The starting design is a 115-residue nanobody (VHH) directed at a SUKH-4 immunity protein from Actinomycetes. It has no well-defined way of sitting on the target, as it cannot be placed there with confidence. All structures and binding outcomes here are computed predictions, and none comes from an experiment.

Target sequence, possibly a single domain of the protein: MSDWEQFLDRVPWFGGTAVAGEAKPWTRGPVPGLPALSALLGSATVTPVSEDGEAYELLTWGPPEDRRGWLCHPPRQEGTEEFHPIHRAFLAVCGGITEWFGEPGSWWRNLDEVLTADIANMQLSEVLDAGLEVPVQADEYYVVAVEANGNLTLAHHRSGRLLLFAQDHAFTGATPLPDCPPLLTIDEIPDLATWIETCAPAHQP

Starting nanobody: QVQLQESGGGLVQPGGSLRLSCAASGSTSSIKWTGWYRQPPGKQREWVATIHRDGRLQYADSVKGRFAISRDNAKNTVYLQMNDLKPEDTAVYYCNALARGKLSWGQGTQVTVSS

A model of the two together, with the target as the first chain:
Amino acid sequence: MSDWEQFLDRVPWFGGTAVAGEAKPWTRGPVPGLPALSALLGSATVTPVSEDGEAYELLTWGPPEDRRGWLCHPPRQEGTEEFHPIHRAFLAVCGGITEWFGEPGSWWRNLDEVLTADIANMQLSEVLDAGLEVPVQADEYYVVAVEANGNLTLAHHRSGRLLLFAQDHAFTGATPLPDCPPLLTIDEIPDLATWIETCAPAHQP
Amino acid sequence: QVQLQESGGGLVQPGGSLRLSCAASGSTSSIKWTGWYRQPPGKQREWVATIHRDGRLQYADSVKGRFAISRDNAKNTVYLQMNDLKPEDTAVYYCNALARGKLSWGQGTQVTVSS
């Protein structure tokens, strides 16, 4: 089975009208500052996909009979000037993840959108309830991931500092900020680069 | 673009039931999930339940077994059936939806559980 056929078997709600093109090996080179991601993607195959005039790419890796990967938007440069440099480096090779091919590991489990340019136009200041004060500069954090339960993963535009905004703030491995339980740090994952590198590790076949 | 409108809120006694509706219009075929949230008086907004495009359902622990989320695709409407209501369920209830990387919110409907 092609990678696209294996994807549709595992993600049957996608692709009723989608058309896959020819799969080709990865040629986009390493991503500066993201060596673990670069190693993963260096083993990838890219399948272009079109659905109702929208372009996607299925990035796949792993054993031929048990592929996994990401359904992504194509690489993107437009409208990314305000994003942290590591996010822009990611977008130069992958326009963000909108569907999973196989279960992602670590803190990317349960994420519905990851690093897409469209979600990154949302900032913490825009999602806070009116009058809620937080111990950070809310207009300096923007969204890098969205969960179906309303949780958001946020990054600082300049430093890349990583925060969770979560109503269910009782997470193993995450710590609420002082006097602000809905905002949490992730233990051992202080910034966006580390988050990408730990959540997209090289798979061991 | 997706627009959302909640309805069905009201005043109910403890132990009572209500059904909330979230009607979607616009580009509804692109909705990936629809969720319900609530904001109790003087408290932060909290997640309640989500229904995914593929039919998966998720609930906050505080409402499991009492609330049920469902969808009528022909009407582009998501429902929240709330049973065994308690005073702590008093809140403004909002629905939201994720479609093509954008979150859309309704304007909210008041639920008051009081004797």

Residues are numbered sequentially along each chain, without an antibody numbering scheme. Each mutant is built on the current lead, the best design up to that point, and compared with it.

## Mutant 1: D54E

For D54E, the predicted binding verdict is neutral. The mutation lengthens an acidic side chain in CDR2, and the new Glu54 rests against Trp13 on a target helix. That contact brings no evident advantage over the unplaced starting design, which remains the current lead.

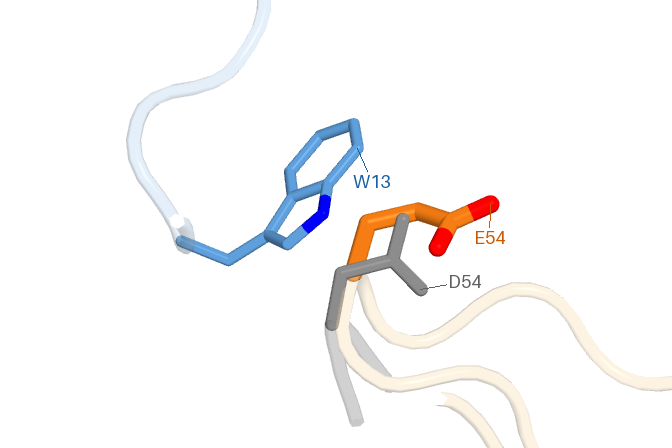
D54E beside target Trp13, with the old side chain in gray, the new one in orange and target residues in blue. The close-ups each come from a single predicted structure, whose polar contacts are dashed; the discussion ignores those that don't recur across predictions.

## Mutant 2: H52A

Relative to the current lead, H52A is predicted to make the nanobody an equivalent binder. Cutting this CDR2 histidine back to a methyl group leaves it without any consistent target contact. With no reliable starting pose for comparison, this says little about what histidine can offer. His52 stays.

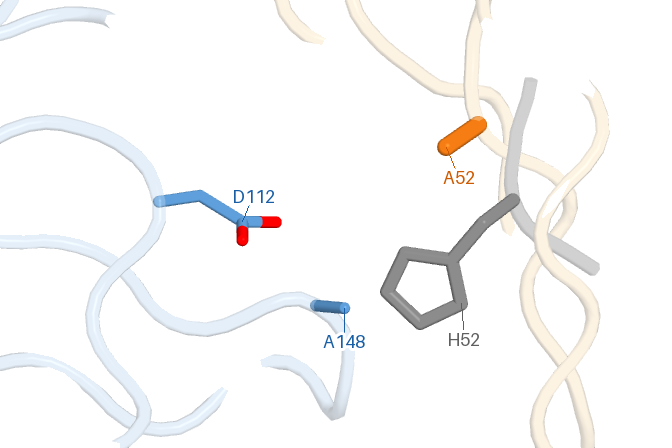
H52A with target Asp112 and Ala148.

## Mutant 3: R100Y

When R100Y goes into CDR3, predicted affinity rises. Where the arginine had no defined placement, Tyr100 packs against Tyr56 on a target strand. Contact between the two aromatic side chains may help settle the nanobody onto the target. This mutant becomes the current lead.

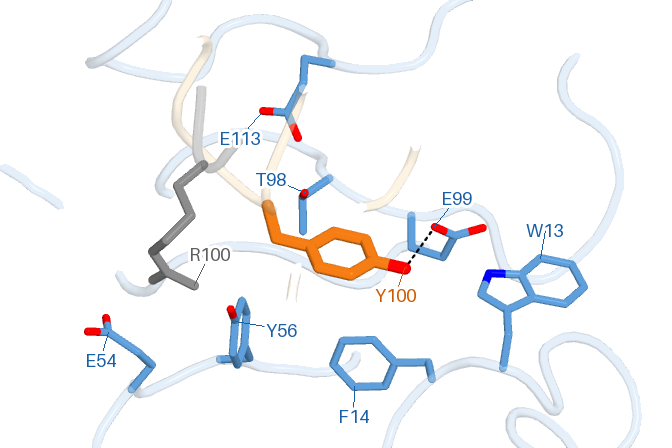
R100Y with target residues including Glu54, Tyr56, Thr98 and Glu99.

## Mutant 4: G101K

In the G101K mutant, modelled binding is far weaker than in the current lead. Gly101 in CDR3 makes a backbone hydrogen bond to target Glu113, and with lysine there the complex loses its defined pose. A positive charge might seem to suit a glutamate neighbor, but the loop probably needs glycine's small size or backbone flexibility. Gly101 is kept.

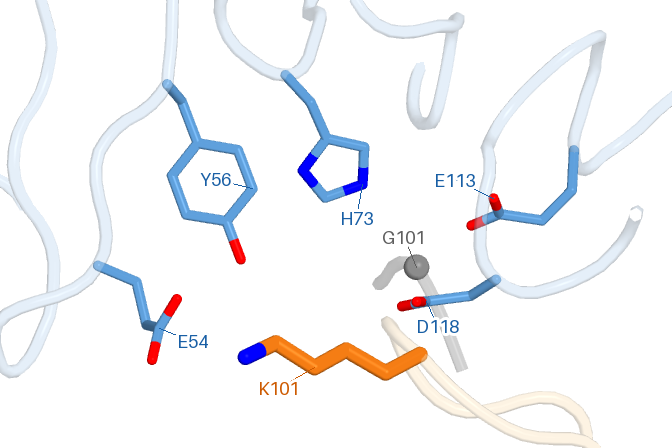
G101K with target residues including Glu54, Glu113 and Asp118.

## Mutant 5: Y100N

The predicted outcome for Y100N, compared with the current lead, is a loss. Tyrosine's packing against target Tyr56 gives way to an asparagine that only grazes target Asp118. The binder's Arg45 gains a backbone hydrogen bond to target Asp129, but its Arg53 loses one to the backbone of target Trp13. A short, neutral side chain seems a poor substitute for the ring, and Tyr100 stays.

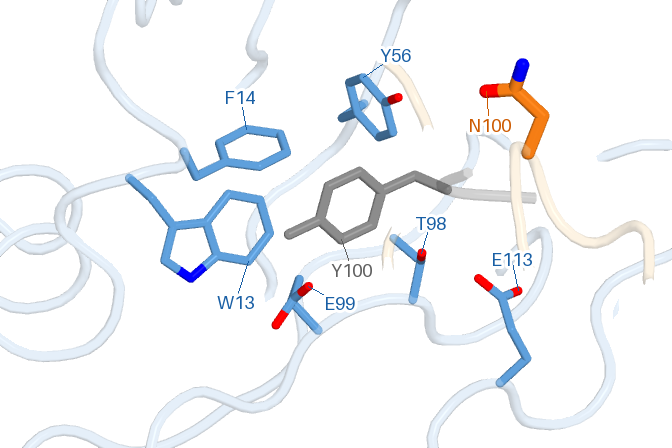
Y100N with target residues including Tyr56, Thr98, Glu99 and Glu113.

## Mutant 6: W33V

Looking at W33V, the computed verdict is unfavorable. Trp33 in CDR1 hydrogen-bonds to target Asp112 and lies against both that residue and Ala148. With valine, the nanobody can no longer be placed reliably. The small, branched side chain probably cannot cover the same surface, and the mutation is dropped.

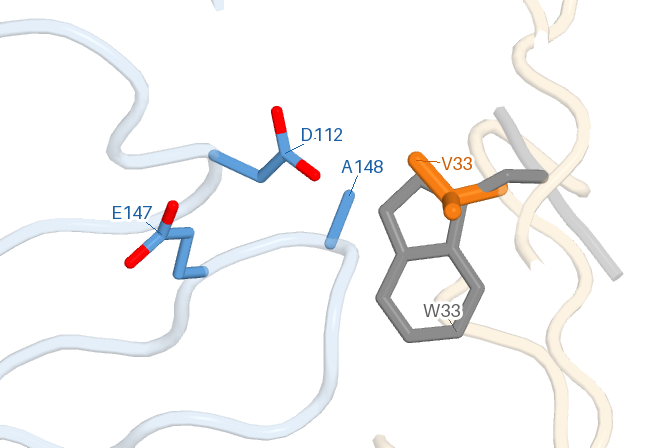
W33V with target Asp112, Glu147 and Ala148.

## Mutant 7: R53I+L103F

R53I+L103F is predicted to make the nanobody a better binder than the current lead. In CDR2, Ile53 keeps arginine's packing on target Trp13 but gives up the hydrogen bond to its backbone. In CDR3, Phe103 replaces leucine against target Met122. Framework Trp47 also gains contact with target Gly150.

Both new side chains are hydrophobic and meet largely nonpolar partners, which may explain the gain, though neither can be credited separately. Both are carried forward.

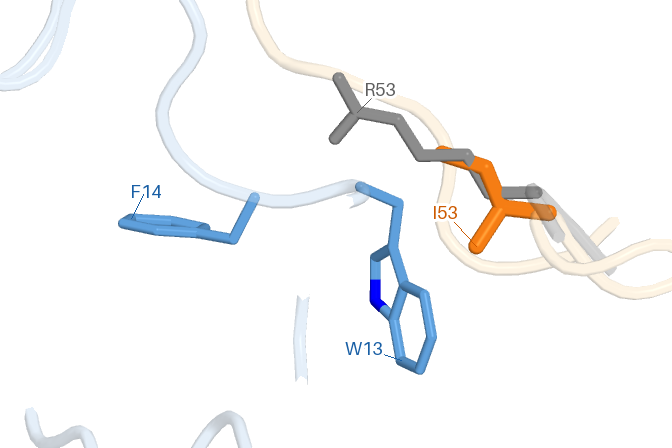
R53I with target Trp13 and Phe14.

## Mutant 8: W33F

With W33F in the binder, predicted affinity goes up. Phenylalanine cannot make tryptophan's hydrogen bond to target Asp112, but it packs on both Asp112 and Ala148, and the binder's His52 now hydrogen-bonds to Asp112. Elsewhere, binder Trp47 loses a hydrogen bond to the Ala148 backbone, and binder Tyr100 leaves target Thr98 and Glu99.

Given the valine result, position 33 appears to need an aromatic ring more than a hydrogen bond donor. Phe33 joins the current lead.

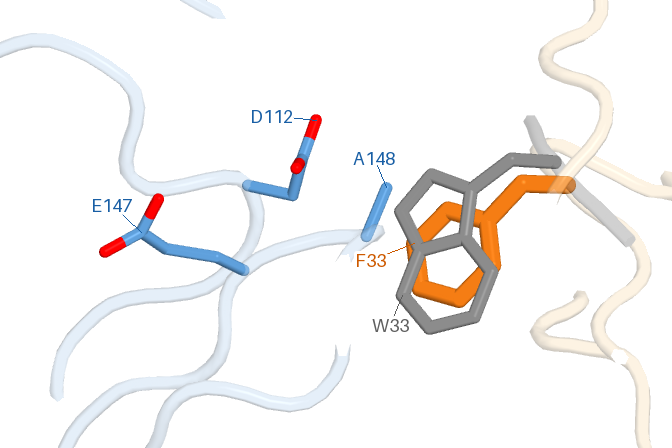
W33F with target Asp112, Glu147 and Ala148.

## Mutant 9: S30R

The S30R mutant is expected to bind more strongly than the current lead. Ser30 in CDR1 has no stable partner, whereas arginine reaches target Phe14 and Glu51, packs against both, forms a salt bridge with Glu51 and hydrogen-bonds to target Tyr56. Its long, positively charged side chain seems well matched to this aromatic and acidic patch.

Binder Tyr100 loses its packing on Tyr56, and a like-charge encounter between binder Asp61 and target Asp168 disappears. Arg30 is carried forward.

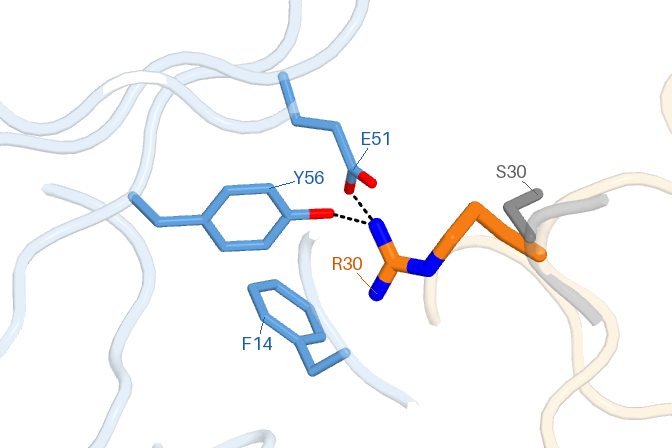
S30R with target Phe14, Glu51 and Tyr56.

## Mutant 10: T50W

Against the current lead, the computed outcome for T50W is a large loss. Thr50 in CDR2 sits against Ala148 in a target loop and hydrogen-bonds to its backbone. Tryptophan leaves the complex without a dependable pose, probably because it is too bulky for such a close approach. Thr50 is retained.

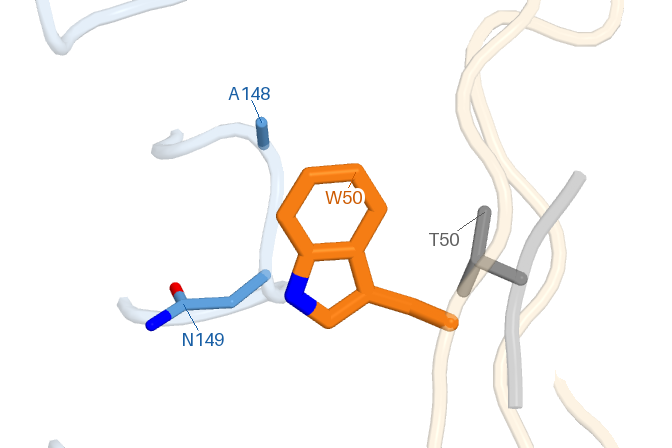
T50W with target Ala148 and Asn149.

## Mutant 11: F33A

The predicted verdict on F33A is strongly unfavorable. Alanine still touches target Ala148 but no longer reaches Asp112. On the binder, Arg30 loses packing on target Glu51, Lys32 loses packing on Asp112, and Thr50 loses its hydrogen bond to Ala148.

New contacts from binder Tyr37 to the target's Asn149 backbone, and from binder Leu98 to target Asp112 and Val146, do not compensate. The ring appears to support its neighbors' contacts as well as its own, and it stays.

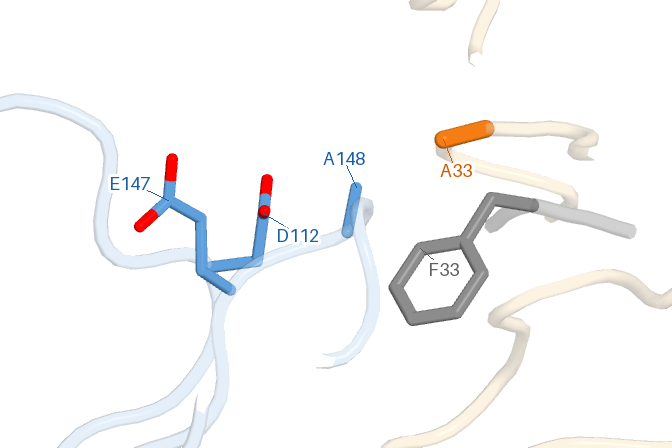
F33A with target Asp112, Glu147 and Ala148.

## Mutant 12: F33K

Relative to the current lead, F33K is predicted to give a much poorer binder. The phenylalanine's packing on target Asp112 and Ala148 is lost, and no trustworthy pose emerges. Lysine could in principle pair with Asp112, but a flexible charged chain apparently cannot replace a flat ring here. Phe33 remains.

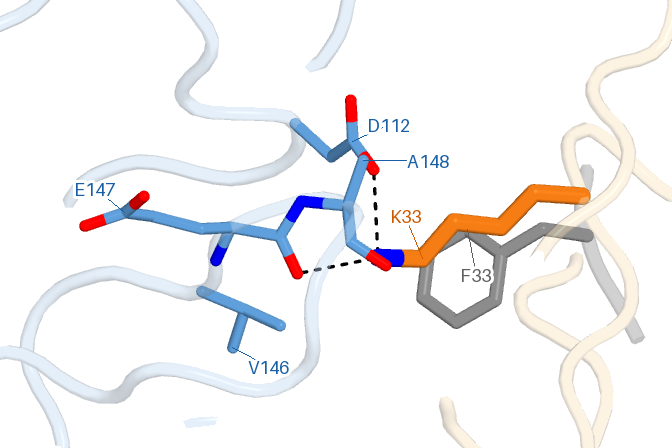
F33K with target Asp112, Val146, Glu147 and Ala148.

## Mutant 13: G101K

When G101K is put into the updated lead, predicted affinity falls sharply. Gly101 now only brushes target Glu113, Asp118 and Ile119, yet lysine again leaves the pose unresolved. Such light contacts do not explain the size of the effect, which suggests a constraint on space or loop shape. Glycine is kept.

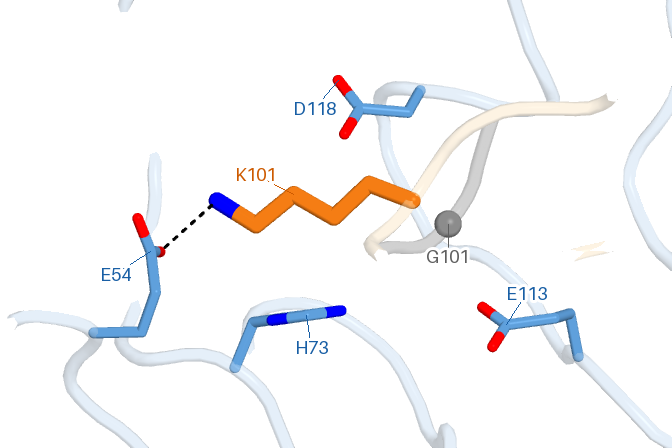
G101K with target residues including Glu54, Glu113 and Asp118.

## Mutant 14: K32R+T50V

In the K32R+T50V mutant, modelled binding is much weaker than in the current lead. Lys32 in CDR1 forms salt bridges with target Glu99 and Glu113, hydrogen-bonds to the backbones of Thr98 and Asp112, and packs on Asp112. Arginine pairs with Glu99 and Asp112 but loses the rest. Val50 still packs on target Ala148 but lacks the hydroxyl for threonine's hydrogen bond.

Binder Phe33 gains contact with target Glu147, while Arg30 loses packing on target Glu51. Both mutations remove hydrogen bonds to the target backbone, so either could be responsible. Neither is adopted.

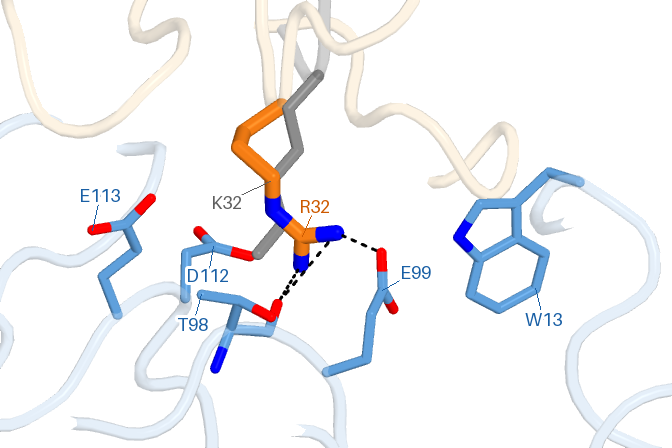
K32R with target residues including Thr98, Glu99, Asp112 and Glu113.

## Mutant 15: T50D+Y100R

The predicted outcome for T50D+Y100R is a large loss against the current lead. Asp50 stays against target Ala148 but loses threonine's hydrogen bond, and it brings a negative charge to an already acidic surface. At binder position 100, tyrosine's packing on target Glu54 becomes an arginine salt bridge to the same residue. This mutant alone cannot separate the two effects, and the lead is unchanged.

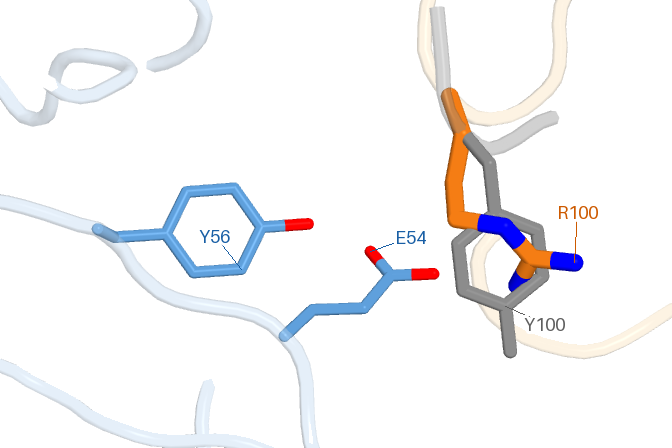
Y100R with target Glu54 and Tyr56.

## Mutant 16: I53F+Y100R

For I53F+Y100R, the computed verdict is strongly unfavorable. Phe53 packs on target Trp13, as isoleucine does. Arg100 gives up tyrosine's contact with target Glu54 and only skims Glu51, Asp52, Tyr56 and Asp118, forming no salt bridge. These contacts do not clearly account for so large a drop. The pair is discarded.

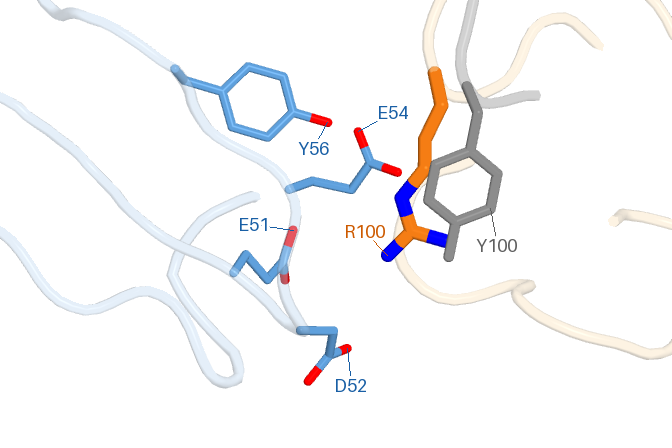
Y100R with target Glu51, Asp52, Glu54 and Tyr56.

## Mutant 17: Y100R

Y100R alone is predicted to make the nanobody a better binder than the current lead. Instead of packing on target Glu54 as tyrosine does, Arg100 forms salt bridges with target Glu51 and Asp52. It becomes the current lead.

This points to T50D and I53F, alone or through their interplay with Arg100, as the source of the losses in the two preceding mutants. It also restores the starting residue. Tyrosine is favored in the original design, but arginine's charge seems to pay off once other mutations have established the interface.

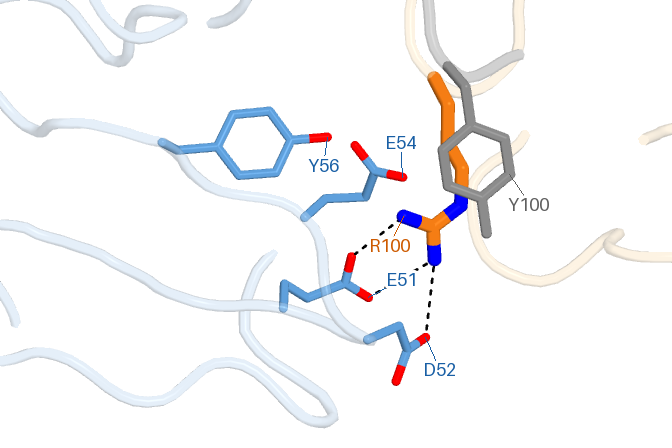
Y100R with target Glu51, Asp52, Glu54 and Tyr56.

## The resulting design

The best design overall carries S30R+W33F+R53I+L103F. It is predicted to bind far better than the starting nanobody, with a confidently modelled interface.

Final sequence: QVQLQESGGGLVQPGGSLRLSCAASGSTSRIKFTGWYRQPPGKQREWVATIHIDGRLQYADSVKGRFAISRDNAKNTVYLQMNDLKPEDTAVYYCNALARGKFSWGQGTQVTVSS

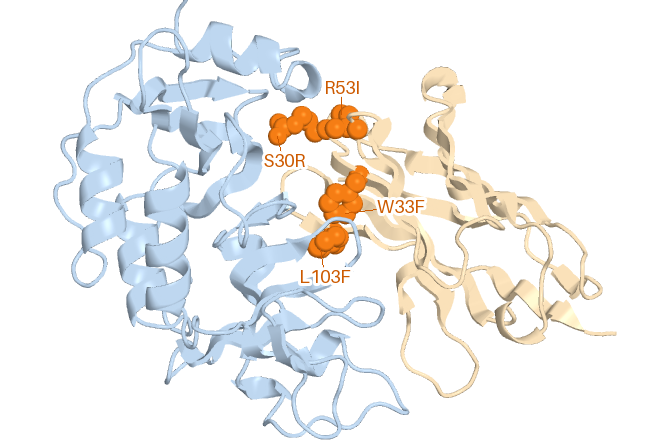
The final complex, with the target in pale blue, the binder in pale orange and side chains that differ from the start as orange spheres.

## What this target wants from a binder

The predictions favor positive charge placed where it can reach the target's acidic residues. Binder Arg30 pairs with Glu51, Arg100 with Glu51 and Asp52, and Lys32 with Glu99 and Glu113.

Around target Asp112 and Ala148, they favor an aromatic ring at binder position 33, preferably phenylalanine, with His52 hydrogen-bonding to Asp112. Position 50 does best as threonine, whose small side chain and hydroxyl suit the Ala148 backbone. Hydrophobic Ile53 on target Trp13 and Phe103 on target Met122 and Val146 are favored as a pair.

The framework also takes part, although no mutant probes it. Binder Gln44 and Arg45 engage the target loop around Asp129, while Tyr37 and Trp47 rest on target Gly150 and Asn149. Binder Glu46 remains close to the like-charged target Asp168.

The predictions disfavor small or charged replacements for the ring at 33, bulk at 50, asparagine at 100 and lysine in place of Gly101. Evidence from double mutants also argues against T50D, I53F and the K32R+T50V pair. Even on this acidic surface, added positive charge appears to help only where the side chain fits.